# Substitutions in an antibody Fv against a Streptomyces SseB domain protein

The target is an SseB protein N-terminal domain-containing protein from Streptomyces.

Target sequence: MTAVPPQETPYQPFDLGKELRALVLATAPRLFVVARIHPYEDTGESDVEIAAWGMAHEDGRTEVVGPGQRLVLASPERVEAWFSRGGVTAQLVWLAPATAASLGPGLAA

Starting Fv, with heavy (HC) and light (LC) chains each numbered sequentially: VH: EVQLVQSGAEVKKPGSSVKVSCKASGYTSKDDLIHWVRQAPGQGLEWIGEIYPHYFTKKYNQKFKDRATLTVDKSTSTAYMELSSLRSEDTAVYYCAREDFGIGILGYDVWGQGTLVTVSS VL: DIQMTQSPSSVSASVGDRVTITCKASQSVSEMYAWYQQKPGKSPKLLIYKVTSLQSGVPSRFSDSGSGTDFTLTISSLQPEDFATYFCQQFGSSPLTFGGGTKVEIK

Modelled complex:
């Protein structure tokens, strides 16, 4: 007959959806855009553009994609320097880190 | 293809000013920066400054800040470098050069032919 | 200012020789540098930007290596058209300084 020991804590069987979400959160890079601020010297007005999108990995390796090419640089600070020439200021604008709430309605709980 | 054509050689007296032109022709982009670099005879290259023609923004080597003026005439696609209070050590070939300020190329992939400026009494 | 110390100032070499040229930056510039070639009476020509990217039309005998502050341009087998002066330039911090140049001459 069944010798099911009554457990004070239920077994938690393998849950593919839970494990996948945990893996995504543990490995997600930080996302950002590269914004350039272009002051017009004669008016004081500024033009702002999105020059590229990027991903920063835990080890600092930072990938950037924009029109025409991709770059891989050693750090986010290097990305700011790459785009900050000619009197133009580049700024990284970070998206919020991935969280369980930021994942779609995914696998059933 | 972008081509940069510079104005002709000039002979100047000490204390005067020189204005070198740099006309861009062919395909140009709002992401093009124009740099100015000089080379004294038998010497290395020295960066004077840069101008972003689309936005009129400029950055100067501090060494030249009080004497150099970078401007652009967008209607003629011509950049200018003016250097005042000339001295004999300003004798050099002056180059304009284009940098594609997008994410494609680092460095100056197009150069003008150079303008010799001779400063002598 | 970031000083770019380039060495040697000149080298005498024969066709087929391997030539190495070094630049040392006083501070790290990482991937923010380029190499130029200049022949007498001509404007400089861009050879290499960032560690592994060759400019279009540059022969594969040109390569560079390095990181941080130390960079090396190598010509694996010198050709007659390679006798010229070579410069490095950093883009990490204004002013955008050049190395002093290396003249590669016929032995």
């Amino acid at each position: 007959m069944t010798a099911v020991p009554p457990q004070e804590t239920p077994y938690q069987p393998f849950d593919l959806g839970k494990e996948l979400r945990a893996l995504v959160l543990a490995t997600a890079p930080r996302l950002f855009v590269v914004a350039r601020i272009h002051p017009y010297e004669d008016t004081g007005e500024s033009d702002v553009e999105i020059a590229a999108w990027g991903m920063a990995h835990e080890d600092g390796r930072t990938e950037v994609v924009g029109p025409g090419q991709r770059l891989v640089l050693a750090s986010p600070e290097r990305v700011e320097a790459w785009f900050s020439r000619g009197g133009v200021t580049a700024q990284l604008v970070w998206l919020a880190p991935a969280t369980a709430a930021s994942l779609g309605p995914g696998l059933a709980a | 293809e972008v081509q940069l054509v510079q104005s002709g050689a000039e002979v100047k007296k000490p204390g005067s000013s020189v204005k070198v032109s740099c006309k861009a022709s062919g395909y140009t982009s709002k992401d093009d920066l124009i740099h100015w670099v000089r080379q004294a005879p038998g010497q290395g290259l020295e960066w004077i400054g840069e101008i972003y023609p689309h936005y009129f923004t400029k950055k100067y080597n501090q060494k030249f800040k009080d004497r150099a003026t970078l401007t652009v005439d967008k209607s003629t696609s011509t950049a200018y470098m003016e250097l005042s209070s000339l001295r004999s050590e300003d004798t050099a070939v002056y180059y304009c050069a284009r940098e594609d300020f997008g994410i494609g190329i680092l460095g100056y992939d197009v150069w003008g032919q150079g303008t010799l400026v001779t400063v002598s009494s | 200012d970031i000083q770019m110390t380039q060495s040697p100032s000149s080298v005498s070499a024969s066709v087929g020789d391997r030539v190495t040229i070094t630049c040392k930056a006083s501070q790290s510039v990482s991937e923010m540098y380029a190499w130029y070639q200049q022949k007498p009476g001509k404007s400089p020509k861009l050879l290499i930007y960032k560690v592994t990217s060759l400019q279009s039309g540059v022969p594969s005998r040109f390569s560079d290596s390095g990181s941080g502050t130390d960079f090396t341009l190598t010509i694996s087998s010198l050709q007659p058209e390679d006798f010229a002066t070579y410069f490095c330039q950093q883009f990490g911090s204004s002013p955008l300084t050049f190395g002093g140049g290396t003249k590669v001459e016929i032995k």

Nothing here has been measured: all structures and outcomes are computed predictions.

## The heavy-chain loops

The first mutant carries HC Y55S, which reduces a CDR-H2 tyrosine to a small polar residue. The starting design, our initial reference, has no reliable placement on the target, so Y55 has no assignable contacts. The substitution is predicted to be neutral and is not kept. The mutant's placement is also uncertain, so the comparison says little about this position.

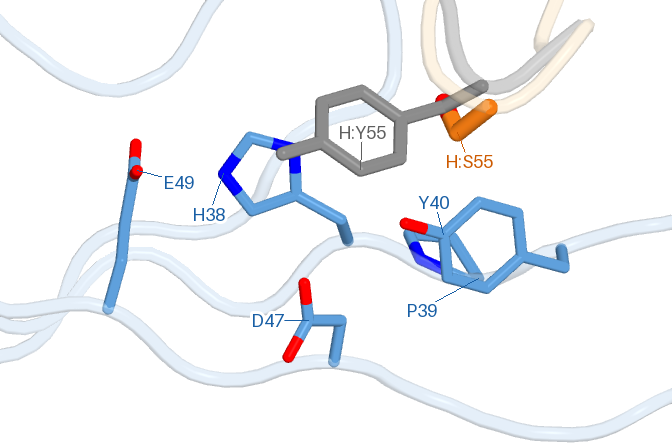
HC Y55S with target H38, P39, Y40, D47 and E49; close-ups show the old side chain in gray, the new in orange and target residues in blue. The close-ups each come from a single predicted structure, whose polar contacts are dashed; the text counts only contacts that most of the models share.

The next mutant combines HC D31Y in CDR-H1 with HC G104F in CDR-H3, again at positions without defined contacts. It comes out far ahead in the prediction and becomes the reference. The Fv now adopts a definite pose, with HC Y31 against target H38 and E49, and HC F104 among target A52, V65, G66, Q69, L71 and F83. A phenyl ring can bury this largely nonpolar patch as glycine cannot, while tyrosine removes a negative charge near target E49. Either could help, and their contributions are not separated.

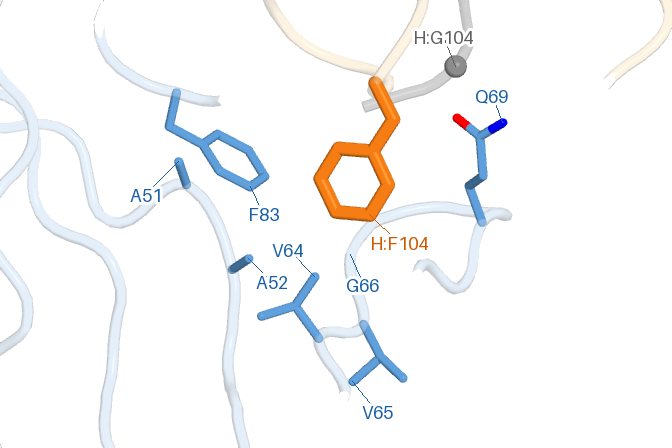
HC G104F with target A51, A52, V64, V65, G66, Q69 and F83.

HC E99Y replaces a CDR-H3 glutamate that forms a salt bridge with target R85. The mutant is predicted to bind much more weakly, and E99 stays. With tyrosine here, the Fv no longer has a dependable pose. The charge pair is probably an anchor for which a bulky, neutral ring cannot substitute.

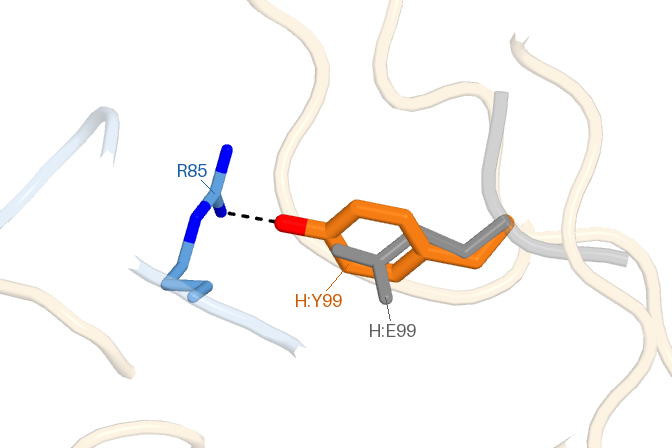
HC E99Y beside target R85.

In the same loop, HC L106E changes a leucine that rests against target W82 and R85. This is predicted to be strongly deleterious and is discarded. The placement again becomes uncertain, leaving no new contacts to inspect. A plausible cause is the cost of stripping water from a carboxylate beside the tryptophan, even with an arginine nearby.

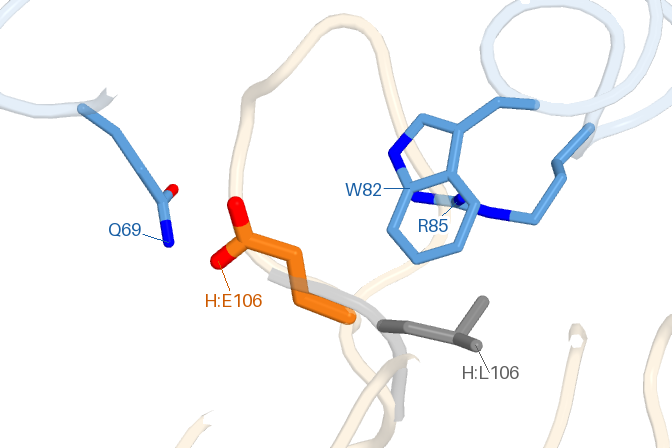
HC L106E, with the mutant superimposed on the reference pose, near target Q69, W82 and R85.

HC T57Y enlarges a CDR-H2 threonine that touches target P39. The mutant comes out behind in the prediction, so threonine is retained. The tyrosine lies against target G86 and G87 instead. HC E50 and Y52 lose their packing against target G86, and Y52 also leaves target H38. The larger ring seems to displace useful neighbors, a loss that new contacts from HC Y31 and F56 apparently do not repay.

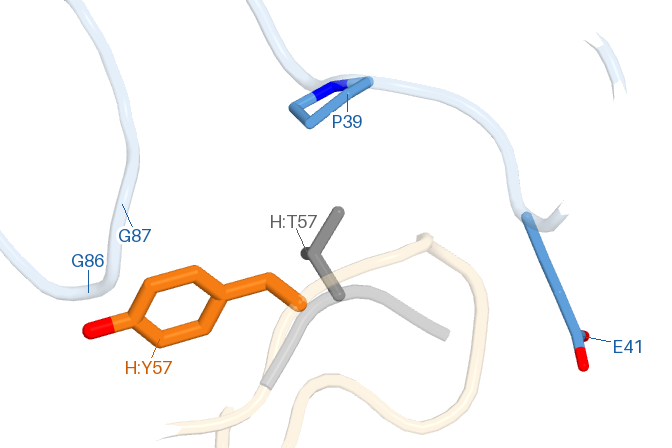
HC T57Y with target P39, E41, G86 and G87.

HC K30E reverses the charge of a CDR-H1 lysine paired with target D47. Predicted binding is essentially unchanged, and the reference stands. The glutamate finds no lasting partner and HC Y31 loses its packing, while HC Y55 reaches target V88 and HC T57 hydrogen-bonds to the backbone of target G86. These gains may compensate, or the original salt bridge may be worth little, as is common for charge pairs exposed to water.

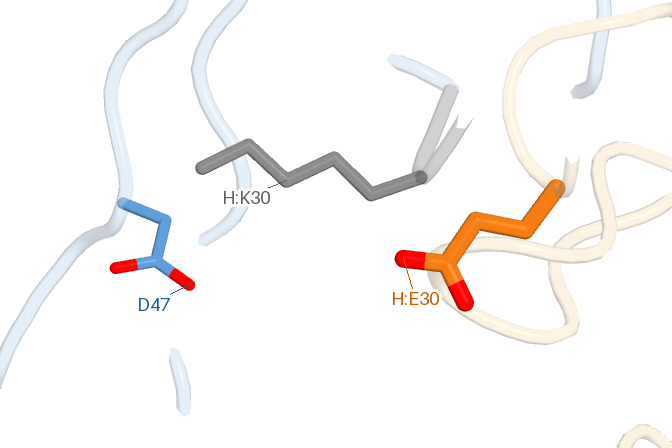
HC K30E beside target D47.

Back in CDR-H3, HC I105E replaces an isoleucine that only grazes target Q69 and R85. The substitution is predicted to be deleterious and is dropped. Glutamate makes the same marginal contacts, so these do not explain the result. A charge between HC F104 and L106 may simply suit this hydrophobic stretch poorly.

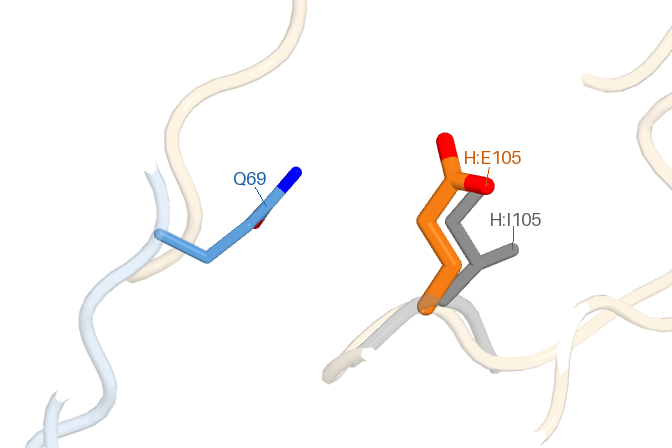
HC I105E beside target Q69.

## The light chain and the CDR-H1 and CDR-H2 surface

Two conservative substitutions come together in HC F56Y and LC Y49F. In the reference, HC F56 touches target D42, and the framework residue LC Y49 hydrogen-bonds to target Q69. The pair is predicted to be neutral, and neither is carried forward. HC Y56 keeps the D42 contact, LC F49 has no persistent partner, and LC E31 gains packing against target L73. The lost hydrogen bond appears dispensable, unless the two substitutions offset each other.

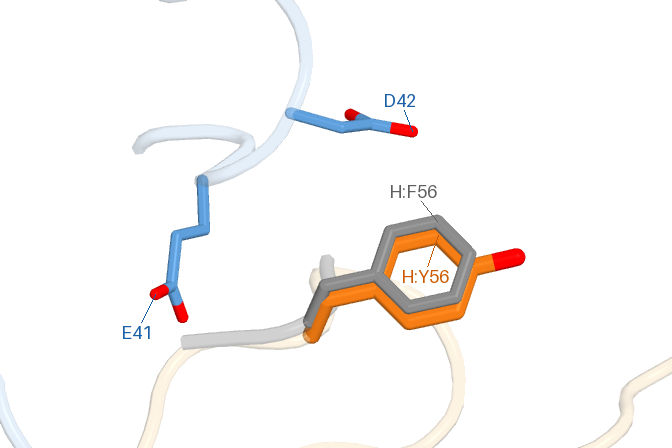
HC F56Y with target E41 and D42.

LC S30D places an acid in CDR-L1, where serine just reaches target R78. This mutant is predicted to bind more tightly and becomes the reference. The aspartate forms a salt bridge with R78, hydrogen-bonds to the backbone of target A74 and lies against target L73 and R78. Charge complementarity is the likely benefit, although the heavy chain also adjusts. HC E50 gains a salt bridge with target R85, and HC Y52 gains a hydrogen bond to target R36 as HC F101 loses one.

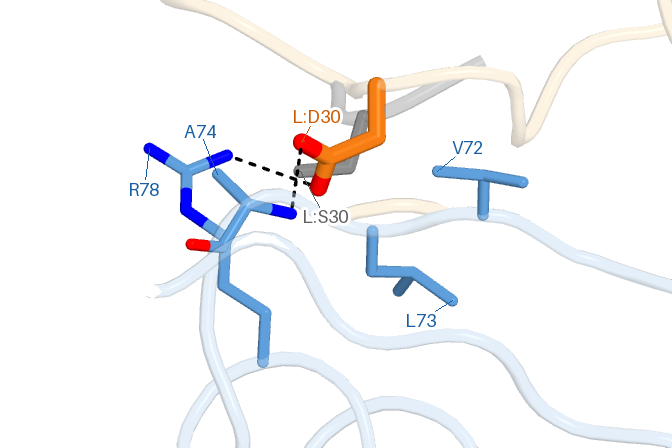
LC S30D, with the earlier binder superimposed on the mutant's pose, near target V72, L73, A74 and R78.

The following mutant pairs HC L33F with LC D30M. HC L33 brushes target R85 and G86, while LC D30 makes the polar contacts just described. Weaker binding is predicted, and both substitutions are set aside. Methionine still touches target R78 but supplies neither the salt bridge nor the hydrogen bond. HC F33 presses against target R85 and G86, the pose shifts, and HC K30 switches from target D47 to E49. Losing the aspartate is a reasonable explanation, but the added bulk at HC 33 may also contribute.

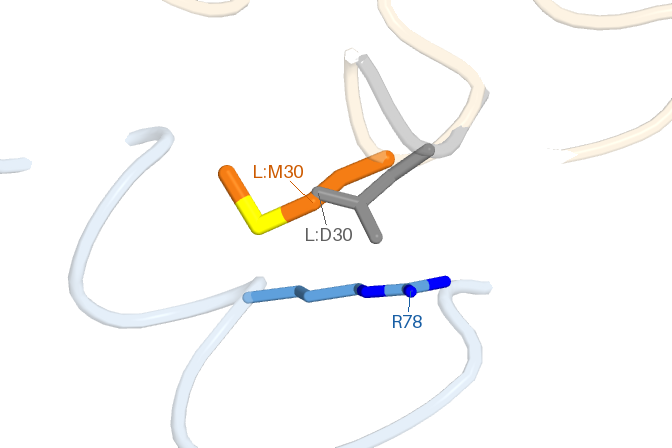
LC D30M, with the earlier binder superimposed on the mutant's pose, beside target R78.

HC F56G removes a CDR-H2 ring that lies against target E41 and D42. The substitution is predicted to be beneficial and joins the reference. Glycine barely reaches E41, but HC Y52 now packs against target R85 and hydrogen-bonds to its backbone, while HC T57 leaves target V88. An aromatic ring may be a poor partner for two acids, or glycine may let the loop settle more favorably. Both readings fit the lack of change in the earlier mutant with tyrosine here.

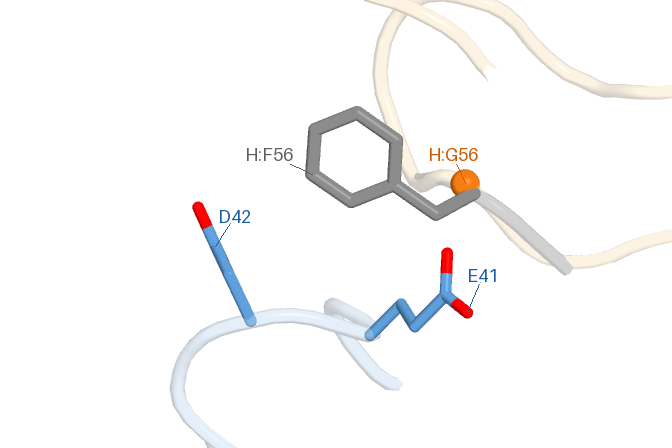
HC F56G with target E41 and D42.

HC Y52K and HC L106P are tested together. Y52 contacts target H38, R85, G86 and V88, with hydrogen bonds to target R36 and the R85 backbone, and L106 rests on target W82. In the prediction the double mutant comes out behind, so the reference is unchanged. Lysine hydrogen-bonds to target H38 and the G86 backbone, while proline leaves W82 and only skims R85. HC E50 also loses its salt bridge and hydrogen bond to target R85 and G86. Either substitution could be responsible, since each gives up packing.

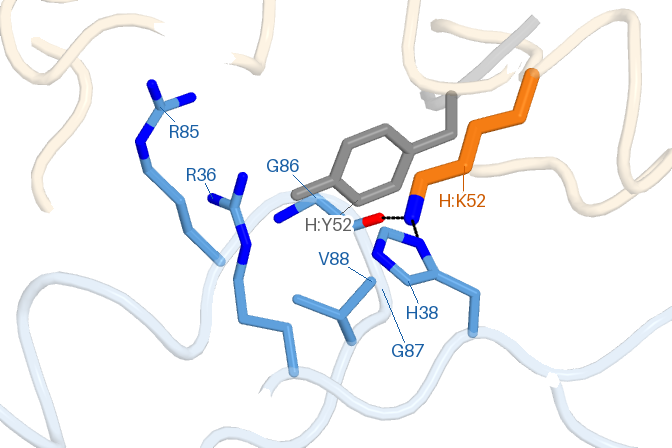
HC Y52K with target R36, H38, R85, G86, G87 and V88.

LC E31M replaces a CDR-L1 glutamate that touches target V72 and hydrogen-bonds to its backbone. The mutant comes out level in the prediction and is not adopted. Methionine lies against target L71 and V72, suggesting that added nonpolar contact roughly balances the lost hydrogen bond.

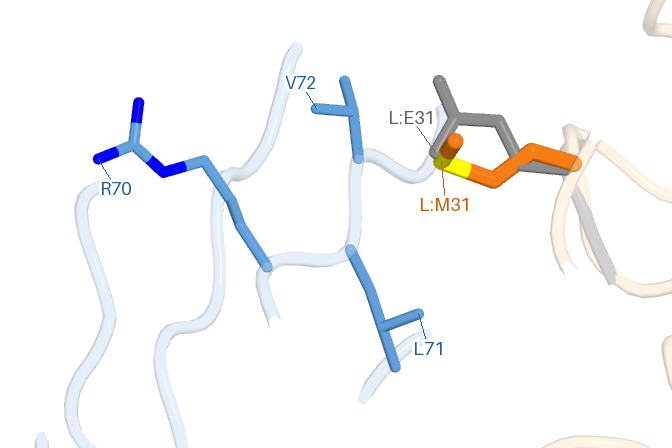
LC E31M with target R70, L71 and V72.

## Around target R85

HC Y52R changes only the tyrosine that spans target R36, H38, R85, G86 and V88. It is predicted to be deleterious, and tyrosine stays. Arginine hydrogen-bonds to target H38 and touches H38 and V88, but the pose moves. As in the lysine mutant, HC L33 and E50 lose their hold on target R85. A cation probably fits poorly between two target arginines, where the neutral ring offers both packing and hydrogen bonding.

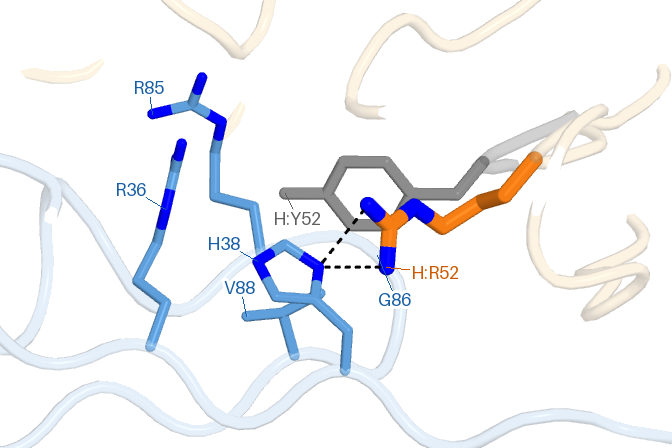
HC Y52R with target R36, H38, R85, G86 and V88.

HC L33E introduces an acid where leucine now leans on target R85. The mutant is predicted to bind more weakly and is not kept. The glutamate forms no salt bridge and only grazes target G86. Meanwhile HC E50 loses its bonds to target R85 and G86, and HC Y52 stops packing against R85. With HC E50 and E99 already serving that arginine, another acid may disrupt the arrangement through repulsion.

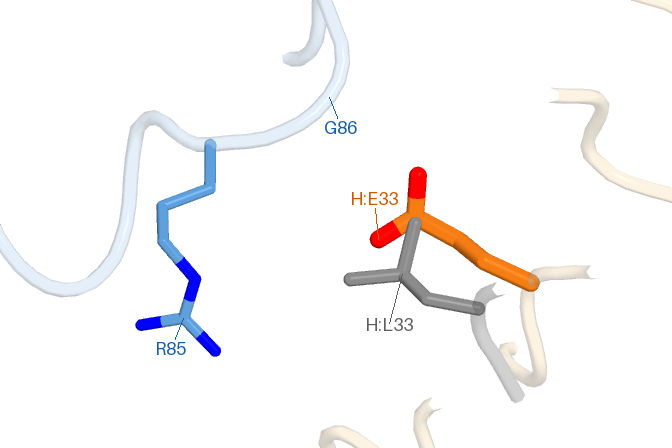
HC L33E with target R85 and G86.

In CDR-L3, LC F91P replaces a phenylalanine in faint contact with target W82 and R85. The predicted effect is neutral, and the reference is retained. Proline is just as peripheral, which suggests that the ring adds little to the interface. HC Y52 loses its hydrogen bond to the target R85 backbone without evident cost.

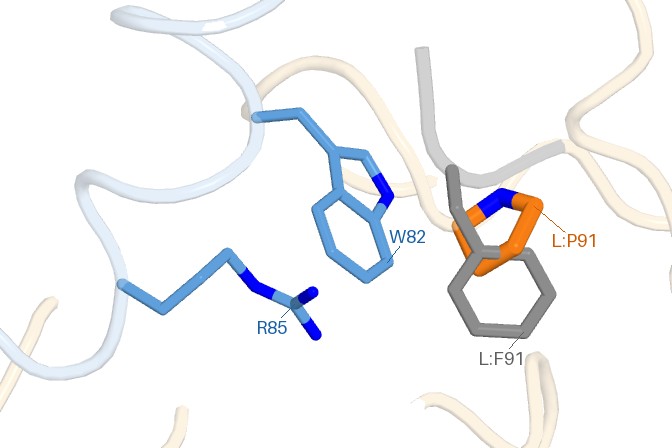
LC F91P with target W82 and R85.

## The interface as a whole

The best design in the series carries HC D31Y, F56G and G104F together with LC S30D. It comes out far ahead of the start in the prediction, and its interface is modelled with confidence.

Final sequence: VH: EVQLVQSGAEVKKPGSSVKVSCKASGYTSKYDLIHWVRQAPGQGLEWIGEIYPHYGTKKYNQKFKDRATLTVDKSTSTAYMELSSLRSEDTAVYYCAREDFGIFILGYDVWGQGTLVTVSS VL: DIQMTQSPSSVSASVGDRVTITCKASQSVDEMYAWYQQKPGKSPKLLIYKVTSLQSGVPSRFSDSGSGTDFTLTISSLQPEDFATYFCQQFGSSPLTFGGGTKVEIK

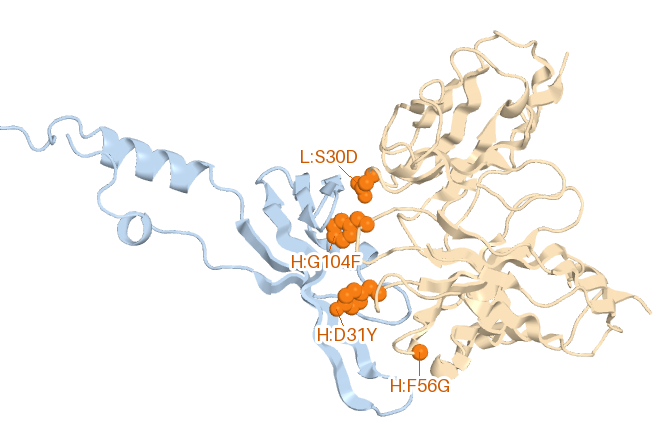
The final complex, with the target in pale blue, the binder in pale orange and the side chains that differ from the start as orange spheres.

The predictions favor a hydrophobic CDR-H3 against the target's nonpolar strand residues and its helical W82 and F83. An aromatic ring at HC 104 covers much of this patch, supported by HC F101 and L106 at target W82. Its benefit is seen only jointly with tyrosine at HC 31, which meets target H38 and E49.

They also favor precisely placed acids for the target's arginines: HC E99 and E50 for R85, and LC D30 for R78. Around the R85 salt bridges, neutral packing residues are preferred, with leucine at HC 33 and tyrosine at HC 52. Elsewhere in CDR-H2, glycine at HC 56 and threonine at HC 57 fare better than the aromatic alternatives tested. HC 30, LC 31 and LC 91 each tolerate the substitution tried.

The changes to avoid, on these predictions, are replacing HC E99 with a neutral ring, putting an acid at HC 33, 105 or 106, putting a cation at HC 52, and adding a bulky ring at HC 57. Proximity to a target arginine is not enough to justify an acid, which appears to help only where it can form a salt bridge without displacing useful packing.